The target was a bacterial YdhG-like domain-containing protein.

Target sequence: MPRTARREVSTGGAASVGDPAVRAVIDATPQPARDRLLALRALILETADATPGVGRIEETLKWGQPSYLTPETRSGTTIRIDTVRDEPGRVALYVHCQTRLIDRFRELYPDDLSFEGNRAVLLGADAPLPEAPLRHCIGLALTYHAEKKRR

Starting minibinder sequence: QEEVYSEEELKELYKEMVSEILWFFQQLVSSGKSSPEEFKQFLRQARKEIEELERQVRRYLAAQ

This is the structural model for those sequences.
Amino acid sequence: MPRTARREVSTGGAASVGDPAVRAVIDATPQPARDRLLALRALILETADATPGVGRIEETLKWGQPSYLTPETRSGTTIRIDTVRDEPGRVALYVHCQTRLIDRFRELYPDDLSFEGNRAVLLGADAPLPEAPLRHCIGLALTYHAEKKRR
Amino acid sequence: QEEVYSEEELKELYKEMVSEILWFFQQLVSSGKSSPEEFKQFLRQARKEIEELERQVRRYLAAQ
Repeated sequence: MPRTARREVSTGGAASVGDPAVRAVIDATPQPARDRLLALRALILETADATPGVGRIEETLKWGQPSYLTPETRSGTTIRIDTVRDEPGRVALYVHCQTRLIDRFRELYPDDLSFEGNRAVLLGADAPLPEAPLRHCIGLALTYHAEKKRR
Repeated sequence: QEEVYSEEELKELYKEMVSEILWFFQQLVSSGKSSPEEFKQFLRQARKEIEELERQVRRYLAAQ
């Protein structure tokens, strides 16, 4: 039973997270990484709302990580977010390496974003999130399968 | 109401799952400090992913 009507998706509080398992992971994350995860989450949800053909976002845990799926439309590939081991305050956005999306992101934003291997966008611990590049990359992930079908 | 995954989509999901299992296992072993509980958690998480793919394969087979 909800005690308060805290449904502000963009406020950044863990109480706004609908999935209890995701909420627990976010609640257990020390600051400043917790607020940075919530900011990434907000960008994902906002981009989904702004992108035709994405439909409903399902938020769940995969591999213990907050994960974002497009089950209604199947337009996108799974996005996962997490902290970075042994790097306090640093967060990352993950996509499946088989998509080769990291290669595309690296070509598009070599100066704005950092990457690790073939699955991670790494975000600095103390800088504001680079919102415009991230919104574009998130949009590409959320439409990955829809764009693939057009080819 | 949702469409069943195609054979091609299932192959892609399978490749993604295998890649993630291998990657998380590698992170676990490369740390050098993983506990028995961390290995058990990895196995539980991997089982969950395998079971989800199995459900999708069963839906595909039932639709044939």

Every structure and outcome described here was computed, not measured.

## Trial 1: positions 4, 23 and 46

With aspartate in place of both Val4 and Trp23, and leucine in place of Ala46, the binder scored below the starting design, which remained the baseline. Val4 had grazed target Arg74, Trp23 had rested against target Arg119, and Ala46 against target Trp63. The variant could not be placed reliably. Losing the ring or crowding Trp63 may have hurt, but the effects could not be separated.

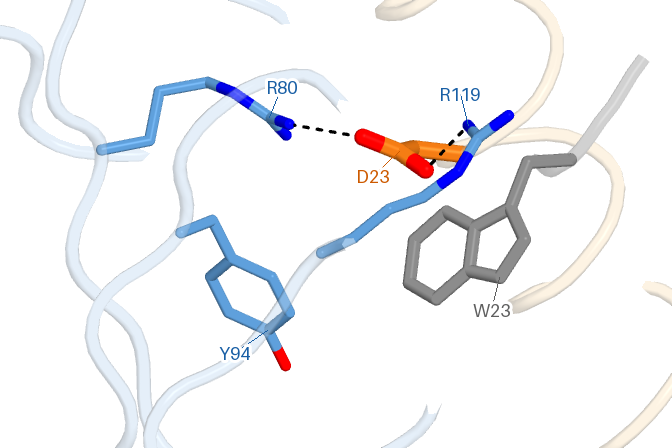
Aspartate in place of Trp23, with the old side chain gray, the new one orange, and target Arg80, Tyr94 and Arg119 blue. Only one of the repeated predictions is pictured each time, with dashes for its possible hydrogen bonds; the text goes by what most predictions agree on, which may be fewer bonds.

## Trial 2: positions 5 and 20

Phenylalanine in place of Tyr5 and glycine in place of Glu20 scored far below the baseline. From the binder's first helix, Glu20 had formed salt bridges with target Arg80 and Arg119, hydrogen-bonded to His96 and touched Trp63. No dependable binding position emerged. Glycine removes the whole side chain and tends to weaken helices, making it a likelier cause than the hydroxyl lost beside target Arg74.

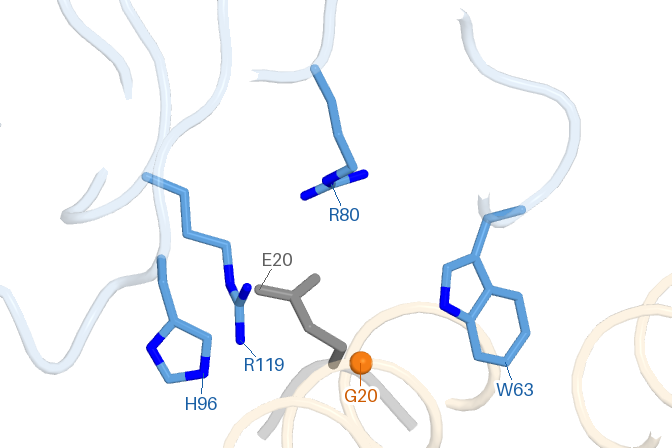
Glycine in place of Glu20, with target Trp63, Arg80, His96 and Arg119.

## Trial 3: positions 4 and 23

Proline in place of Val4 and tyrosine in place of Trp23 scored above the baseline, and both were carried forward. In the binder's opening loop, Pro4 gained a backbone hydrogen bond to target Arg74, perhaps by stiffening the chain. Tyr23 still lay against target Arg119, so a smaller ring seemed sufficient. Elsewhere, binder Ser19 gained a hydrogen bond to target Gln98, while Glu12 lost its salt bridge to target Lys148. Neither change could be credited alone.

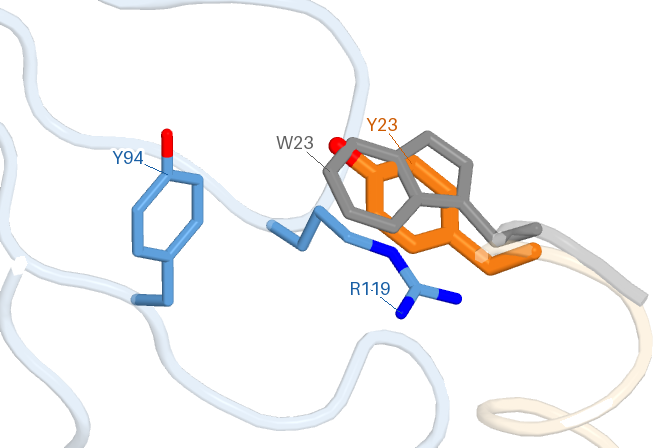
Tyrosine in place of Trp23, with target Tyr94 and Arg119.

## Trial 4: positions 9 and 20

A variant with glutamine in place of Glu9 and aspartate in place of Glu20 scored about level with the baseline and was not kept. Position 9 traded a salt bridge with target Arg74 for a hydrogen bond. The shorter Asp20 stopped packing against target His96 but kept its hydrogen bond there and still reached target Arg80 and Arg119, suggesting that either acid could serve this positive patch.

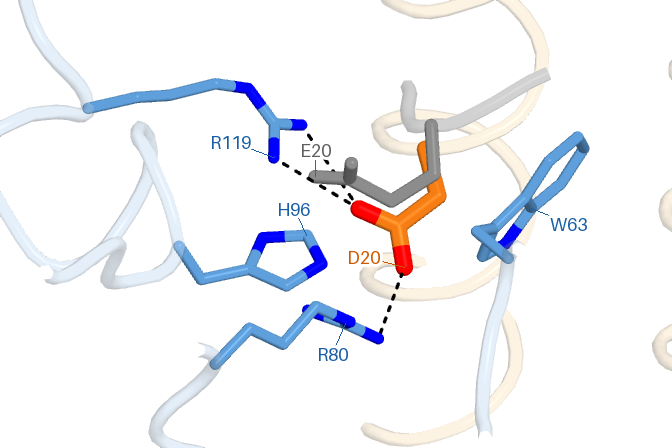
Aspartate in place of Glu20, with target Trp63, Arg80, His96 and Arg119.

## Trial 5: positions 5 and 42

Given phenylalanine in place of Tyr5 and glutamate in place of Phe42, the design scored far below the baseline. Phe5 kept the contact with target Arg74, and Glu42, on the binder's second helix, still touched target Trp63. The chemistry probably mattered more than the contact itself, since a carboxylate is costly to shield from water and poorly replaces a hydrophobic ring.

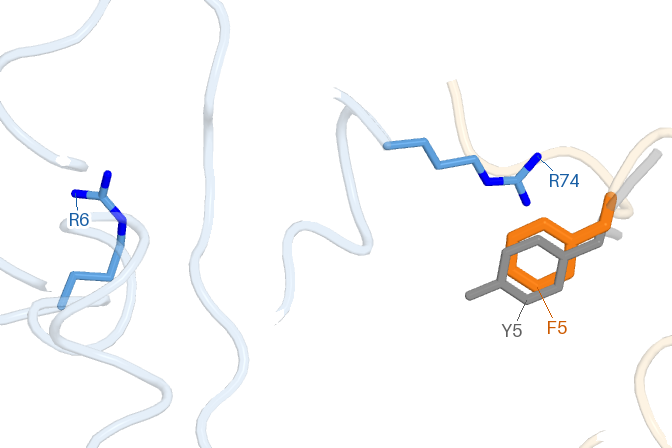
Phenylalanine in place of Tyr5, with target Arg6 and Arg74.

## Trial 6: positions 19, 20 and 23

This trial put glycine in place of Ser19, lysine in place of Glu20 and tryptophan in place of Tyr23, and scored far below the baseline. The binder settled differently, with all three positions near target Arg85. Lys20 hydrogen-bonded to the backbone of target Trp63, but the salt bridges to Arg80 and Arg119 were gone, as were binder Ser19's hydrogen bonds. Repulsion between lysine and those arginines plausibly drove the shift.

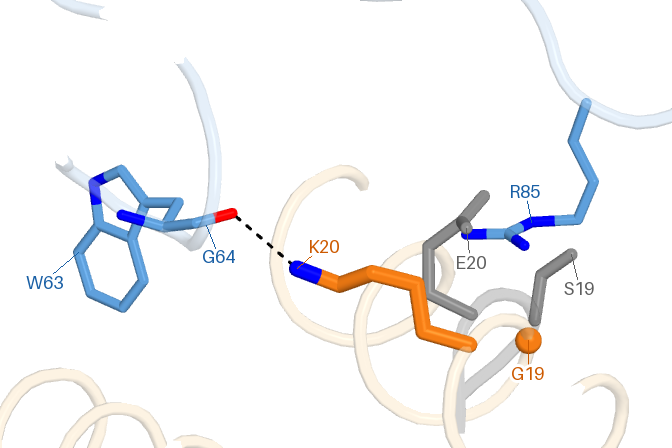
Lysine in place of Glu20 and glycine in place of Ser19, with the old binder overlaid on the new pose beside target Trp63, Gly64 and Arg85.

## Trial 7: positions 21 and 49

Valine in place of Ile21, together with lysine in place of Glu49, scored far below the baseline. Val21 still met target Trp63. On the second helix, Lys49 lost its contact with that ring and turned a salt bridge with target Lys62 into a meeting of positive charges. Binder Glu52 paired with Lys62 instead, apparently without making up the loss.

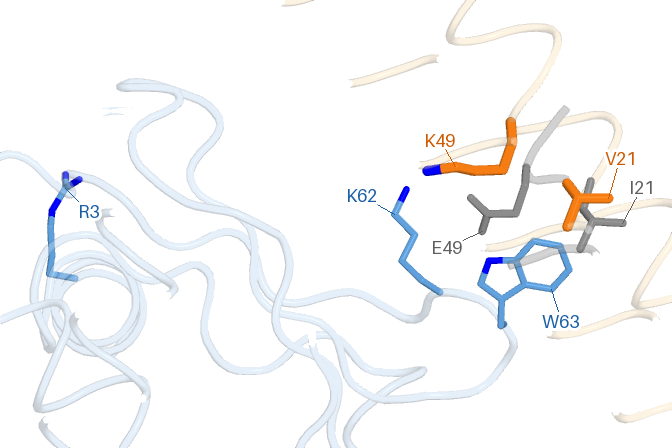
Lysine in place of Glu49 and valine in place of Ile21, with target Arg3, Lys62 and Trp63.

## Trial 8: positions 5 and 19

With lysine in place of Tyr5 and glycine in place of Ser19, the binder scored below the baseline. Lys5 brought a positive charge near target Arg74, where the ring had rested. Gly19 gave up hydrogen bonds to target Gln98 and Arg119, and binder Phe24 lost contact with target Arg80. The missing serine hydroxyl was a plausible cause, though it was not isolated.

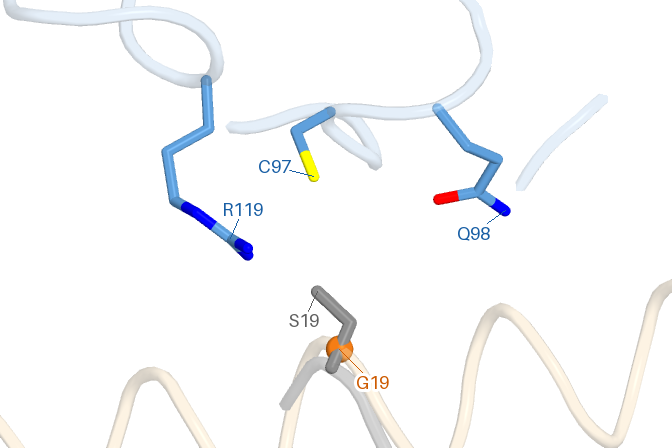
Glycine in place of Ser19, with target Cys97, Gln98 and Arg119.

## Trial 9: positions 42 and 46

Leucine in place of Phe42 and phenylalanine in place of Ala46 scored below the baseline. Both original residues had touched target Trp63. Phe46 did too, but Leu42 made no lasting contact with the target. Moving the aromatic ring one turn along the helix seemed not to reproduce the original fit around the tryptophan.

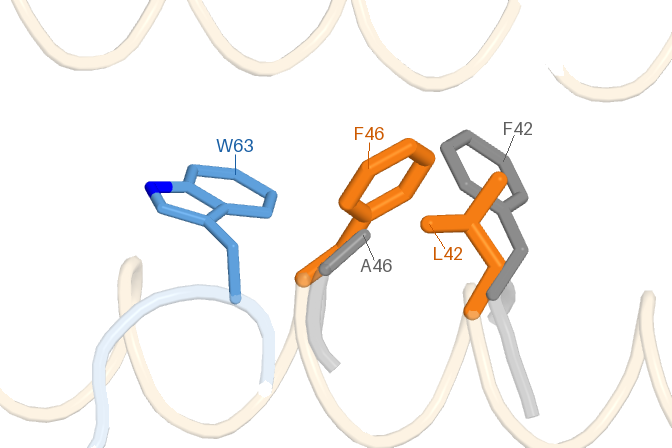
Phenylalanine in place of Ala46 and leucine in place of Phe42, with target Trp63.

## Trial 10: positions 9, 46 and 55

The combination of lysine in place of Glu9, valine in place of Ala46 and methionine in place of Arg55 scored far below the baseline. Position 9 exchanged its salt bridge with target Arg74 for a hydrogen bond to target His145. Val46 stayed against target Trp63, and position 55 had no stable contact before or after. The charge reversal, or valine's poorer fit in a helix, could have been responsible.

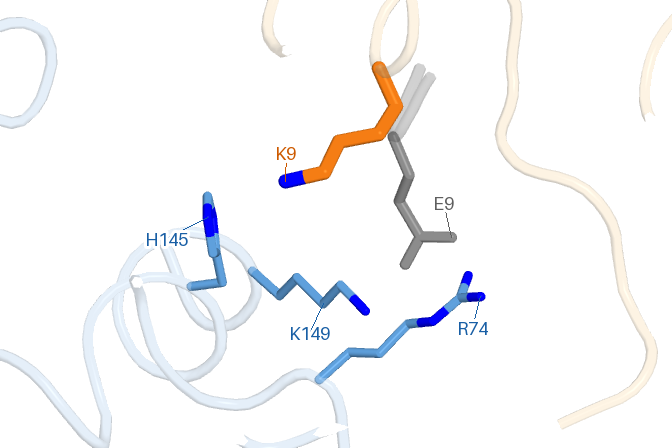
Lysine in place of Glu9, with target Arg74, His145 and Lys149.

## Trial 11: positions 27 and 49

Methionine in place of Gln27 and lysine in place of Glu49 scored far below the baseline. Neither residue at position 27 engaged the target consistently. Lys49 kept touching target Trp63 this time, but again faced the like charge of target Lys62. The parallel with trial 7 pointed to the reversed charge as the shared problem.

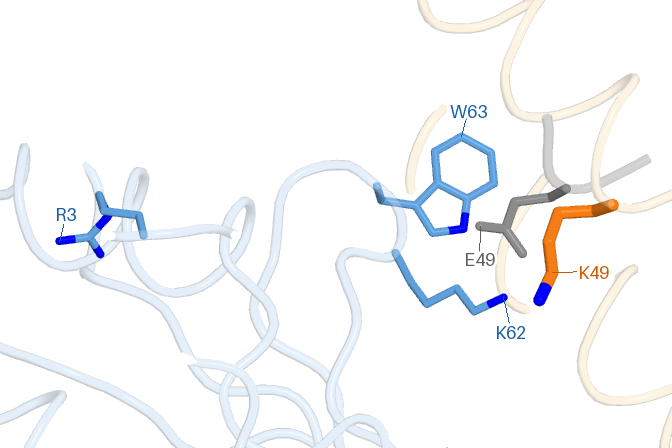
Lysine in place of Glu49, with target Arg3, Lys62 and Trp63.

## Trial 12: positions 12 and 56

With asparagine in place of Glu12 and leucine in place of Gln56, the design scored above the baseline and replaced it. Neither old residue had held a target contact in the baseline. Asn12 only brushed target His145, and Leu56 found no partner, so local contacts explained little. Elsewhere, binder Glu38 gained a salt bridge to target Arg85, and binder Lys48 a hydrogen bond to the backbone of target Leu61.

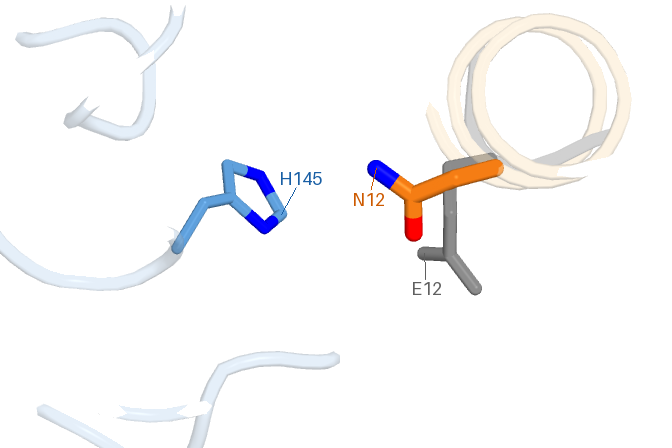
Asparagine in place of Glu12, with target His145.

## Trial 13: positions 24 and 49

Aspartate in place of Phe24, paired with tyrosine in place of Glu49, scored far below the baseline. Both old side chains had lain against target Trp63, and Glu49 had also paired with target Lys62. The modelled complex was too uncertain to show new contacts, but removing a hydrophobic ring and a salt bridge together probably undermined this part of the interface.

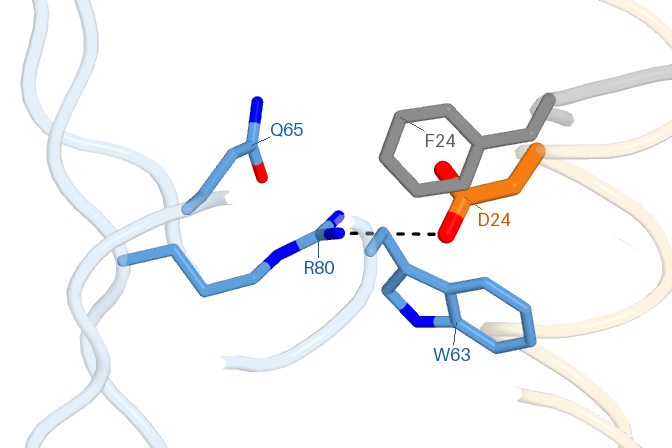
Aspartate in place of Phe24, with target Trp63, Gln65 and Arg80.

## Trial 14: positions 5, 20 and 45

Lysine in place of Tyr5, aspartate in place of Glu20 and glutamate in place of Gln45 scored above the baseline, and all three were carried forward. In the outgoing baseline, Glu20 had formed a salt bridge only with target Arg80. Asp20 paired with both Arg80 and Arg119, and stayed against target Trp63 and His96 while losing its hydrogen bonds to them. Glu45 kept its contact with Trp63 and added a hydrogen bond to that residue's backbone.

Lys5 left target Arg74 and only skimmed target Glu72, while the backbone hydrogen bond to Arg74 passed from binder Glu3 to Glu2. Binder Asn12 also gained a hydrogen bond to target His145. Lys5 and Asp20 had each appeared in variants that brought no gain, so Glu45 or the new combination may have been decisive.

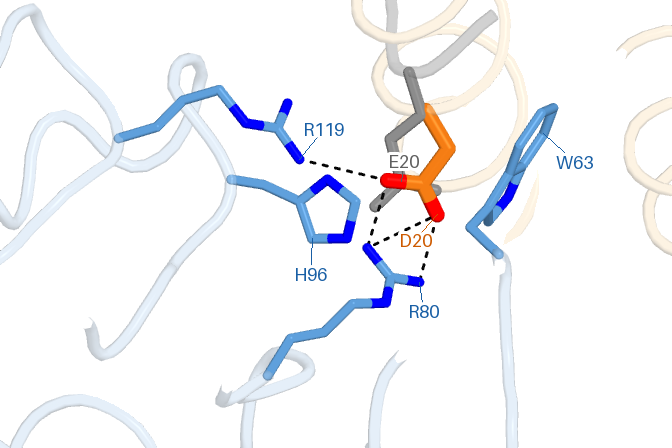
Aspartate in place of Glu20, with target Trp63, Arg80, His96 and Arg119.

## Trial 15: positions 2 and 24

A binder with valine in place of Glu2 and histidine in place of Phe24 scored below the baseline. Val2 kept the backbone hydrogen bond to target Arg74 but lost a salt bridge with target Arg56 and shifted from Pro71 to Glu72. His24 stayed against target Trp63 and hydrogen-bonded to Arg80, while binder Asp20 lost its contacts with target His96 and Arg119. Either lost salt bridge could have outweighed the new hydrogen bond.

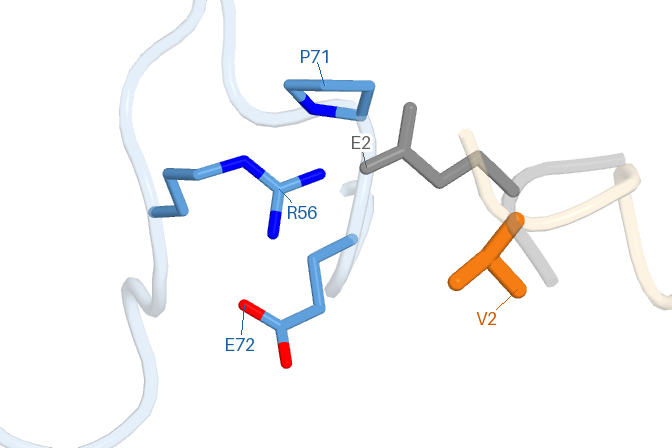
Valine in place of Glu2, with target Arg56, Pro71 and Glu72.

## Trial 16: positions 2 and 9

Valine in place of Glu2, now with glutamine in place of Glu9, scored below the baseline. Val2 again forfeited the salt bridge to target Arg56. Gln9 lay against target Arg74 as the glutamate had, although binder Leu13 lost its contact there. The missing acid at position 2 looked the likelier cause.

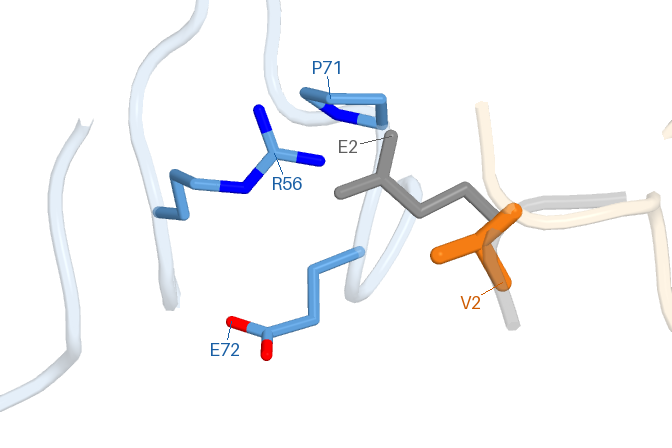
Valine in place of Glu2, with target Arg56, Pro71 and Glu72.

## Trial 17: positions 9 and 43

Glutamine in place of Glu9 and valine in place of Leu43 scored roughly even with the baseline, which was retained. Gln9 preserved the packing against target Arg74, and position 43 had no persistent target contact in either form. The charge at position 9 thus seemed dispensable, strengthening the case against Val2 in the previous trial.

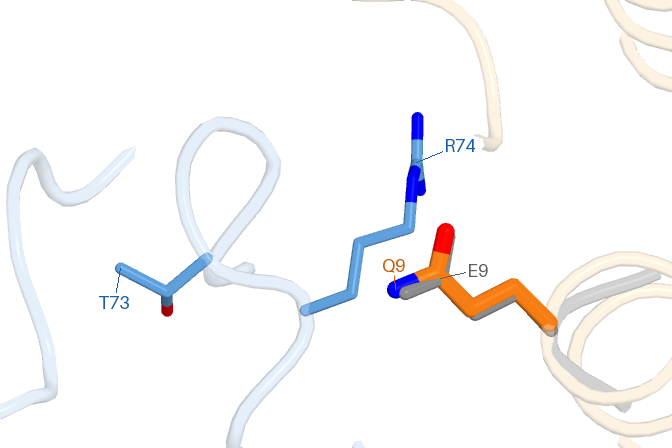
Glutamine in place of Glu9, with target Thr73 and Arg74.

## Trial 18: positions 16 and 21

With methionine in place of Glu16 and serine in place of Ile21, the design scored far below the baseline. Met16 remained against target His96 but could not reproduce glutamate's hydrogen bonds to target Thr77 and Thr78. Ser21 still touched target Trp63, though with a small polar side chain where a hydrophobic one had been. Binder Glu2 also lost its bonds to target Arg56 and Arg74. Both changes may have contributed.

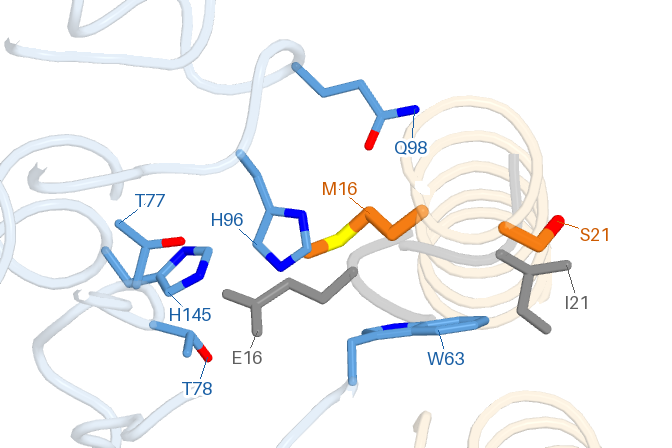
Methionine in place of Glu16 and serine in place of Ile21, with target Trp63, Thr77, Thr78, His96, Gln98 and His145.

## Trial 19: positions 19 and 49

Arginine in place of both Ser19 and Glu49 scored far below the baseline. Ser19 had hydrogen-bonded to target His96, Gln98 and Arg119, while Glu49 had engaged target Lys62 and Trp63. No trustworthy arrangement was found for the variant. Each change presumably brought a bulky positive side chain close to a positive target residue.

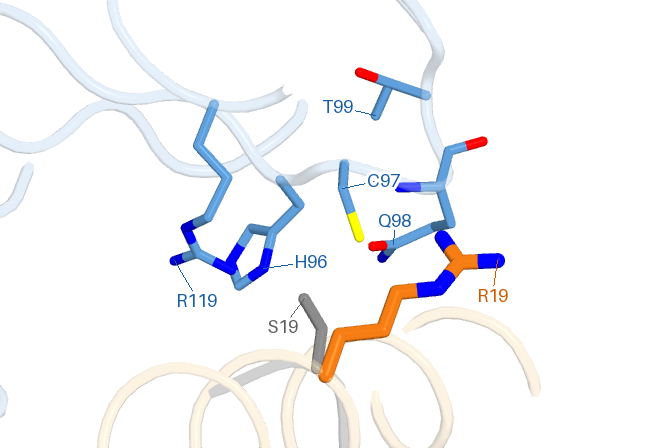
Arginine in place of Ser19, with the variant overlaid on the earlier pose beside target His96, Cys97, Gln98, Thr99 and Arg119.

## The resulting design

The design from trial 14 was the best overall and scored far above the start, with a confidently predicted interface. It carried Pro4, Lys5, Asn12, Asp20, Tyr23, Glu45 and Leu56.

Final sequence: QEEPKSEEELKNLYKEMVSDILYFFQQLVSSGKSSPEEFKQFLREARKEIEELERLVRRYLAAQ

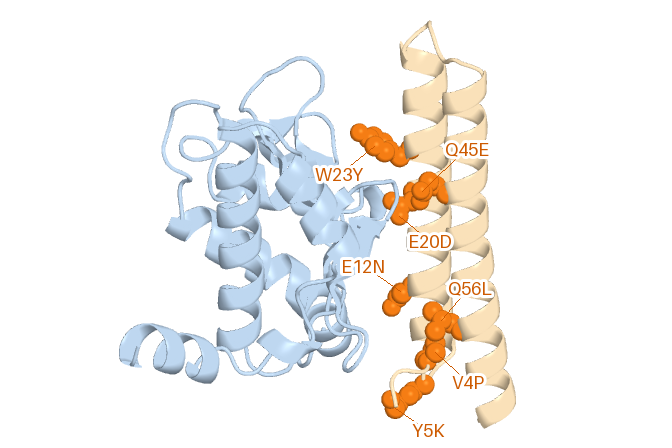
The final complex, with the target pale blue, the binder pale orange and side chains that differ from the start as orange spheres.

## What the predictions favored

The predictions favored hydrophobic side chains around target Trp63, supplied by binder Ile21, Phe24 and Phe42, together with acids facing the target's positive residues. Binder position 20 suited aspartate or glutamate opposite target Arg80 and Arg119, position 49 glutamate opposite Lys62, and position 2 glutamate opposite Arg56.

Around these, the best design used Glu16 to hydrogen-bond with target Thr77 and Thr78, and the small, polar Ser19 to reach target His96, Gln98 and Arg119. Binder Glu45 bonded to the backbone of Trp63, Asn12 met target His145, and an aromatic ring at position 23 covered Arg119. Position 9 appeared to accept neutral glutamine.

The predictions most clearly disfavored variants with a positive charge at binder position 20 or 49. Designs also fell when they lost the acid at 2, 16 or 20, replaced Ser19, made 21, 24 or 42 polar, or enlarged Ala46. Because every trial combined changes, these preferences remained inferences, best supported where a result recurred with different partners, as at positions 2 and 49.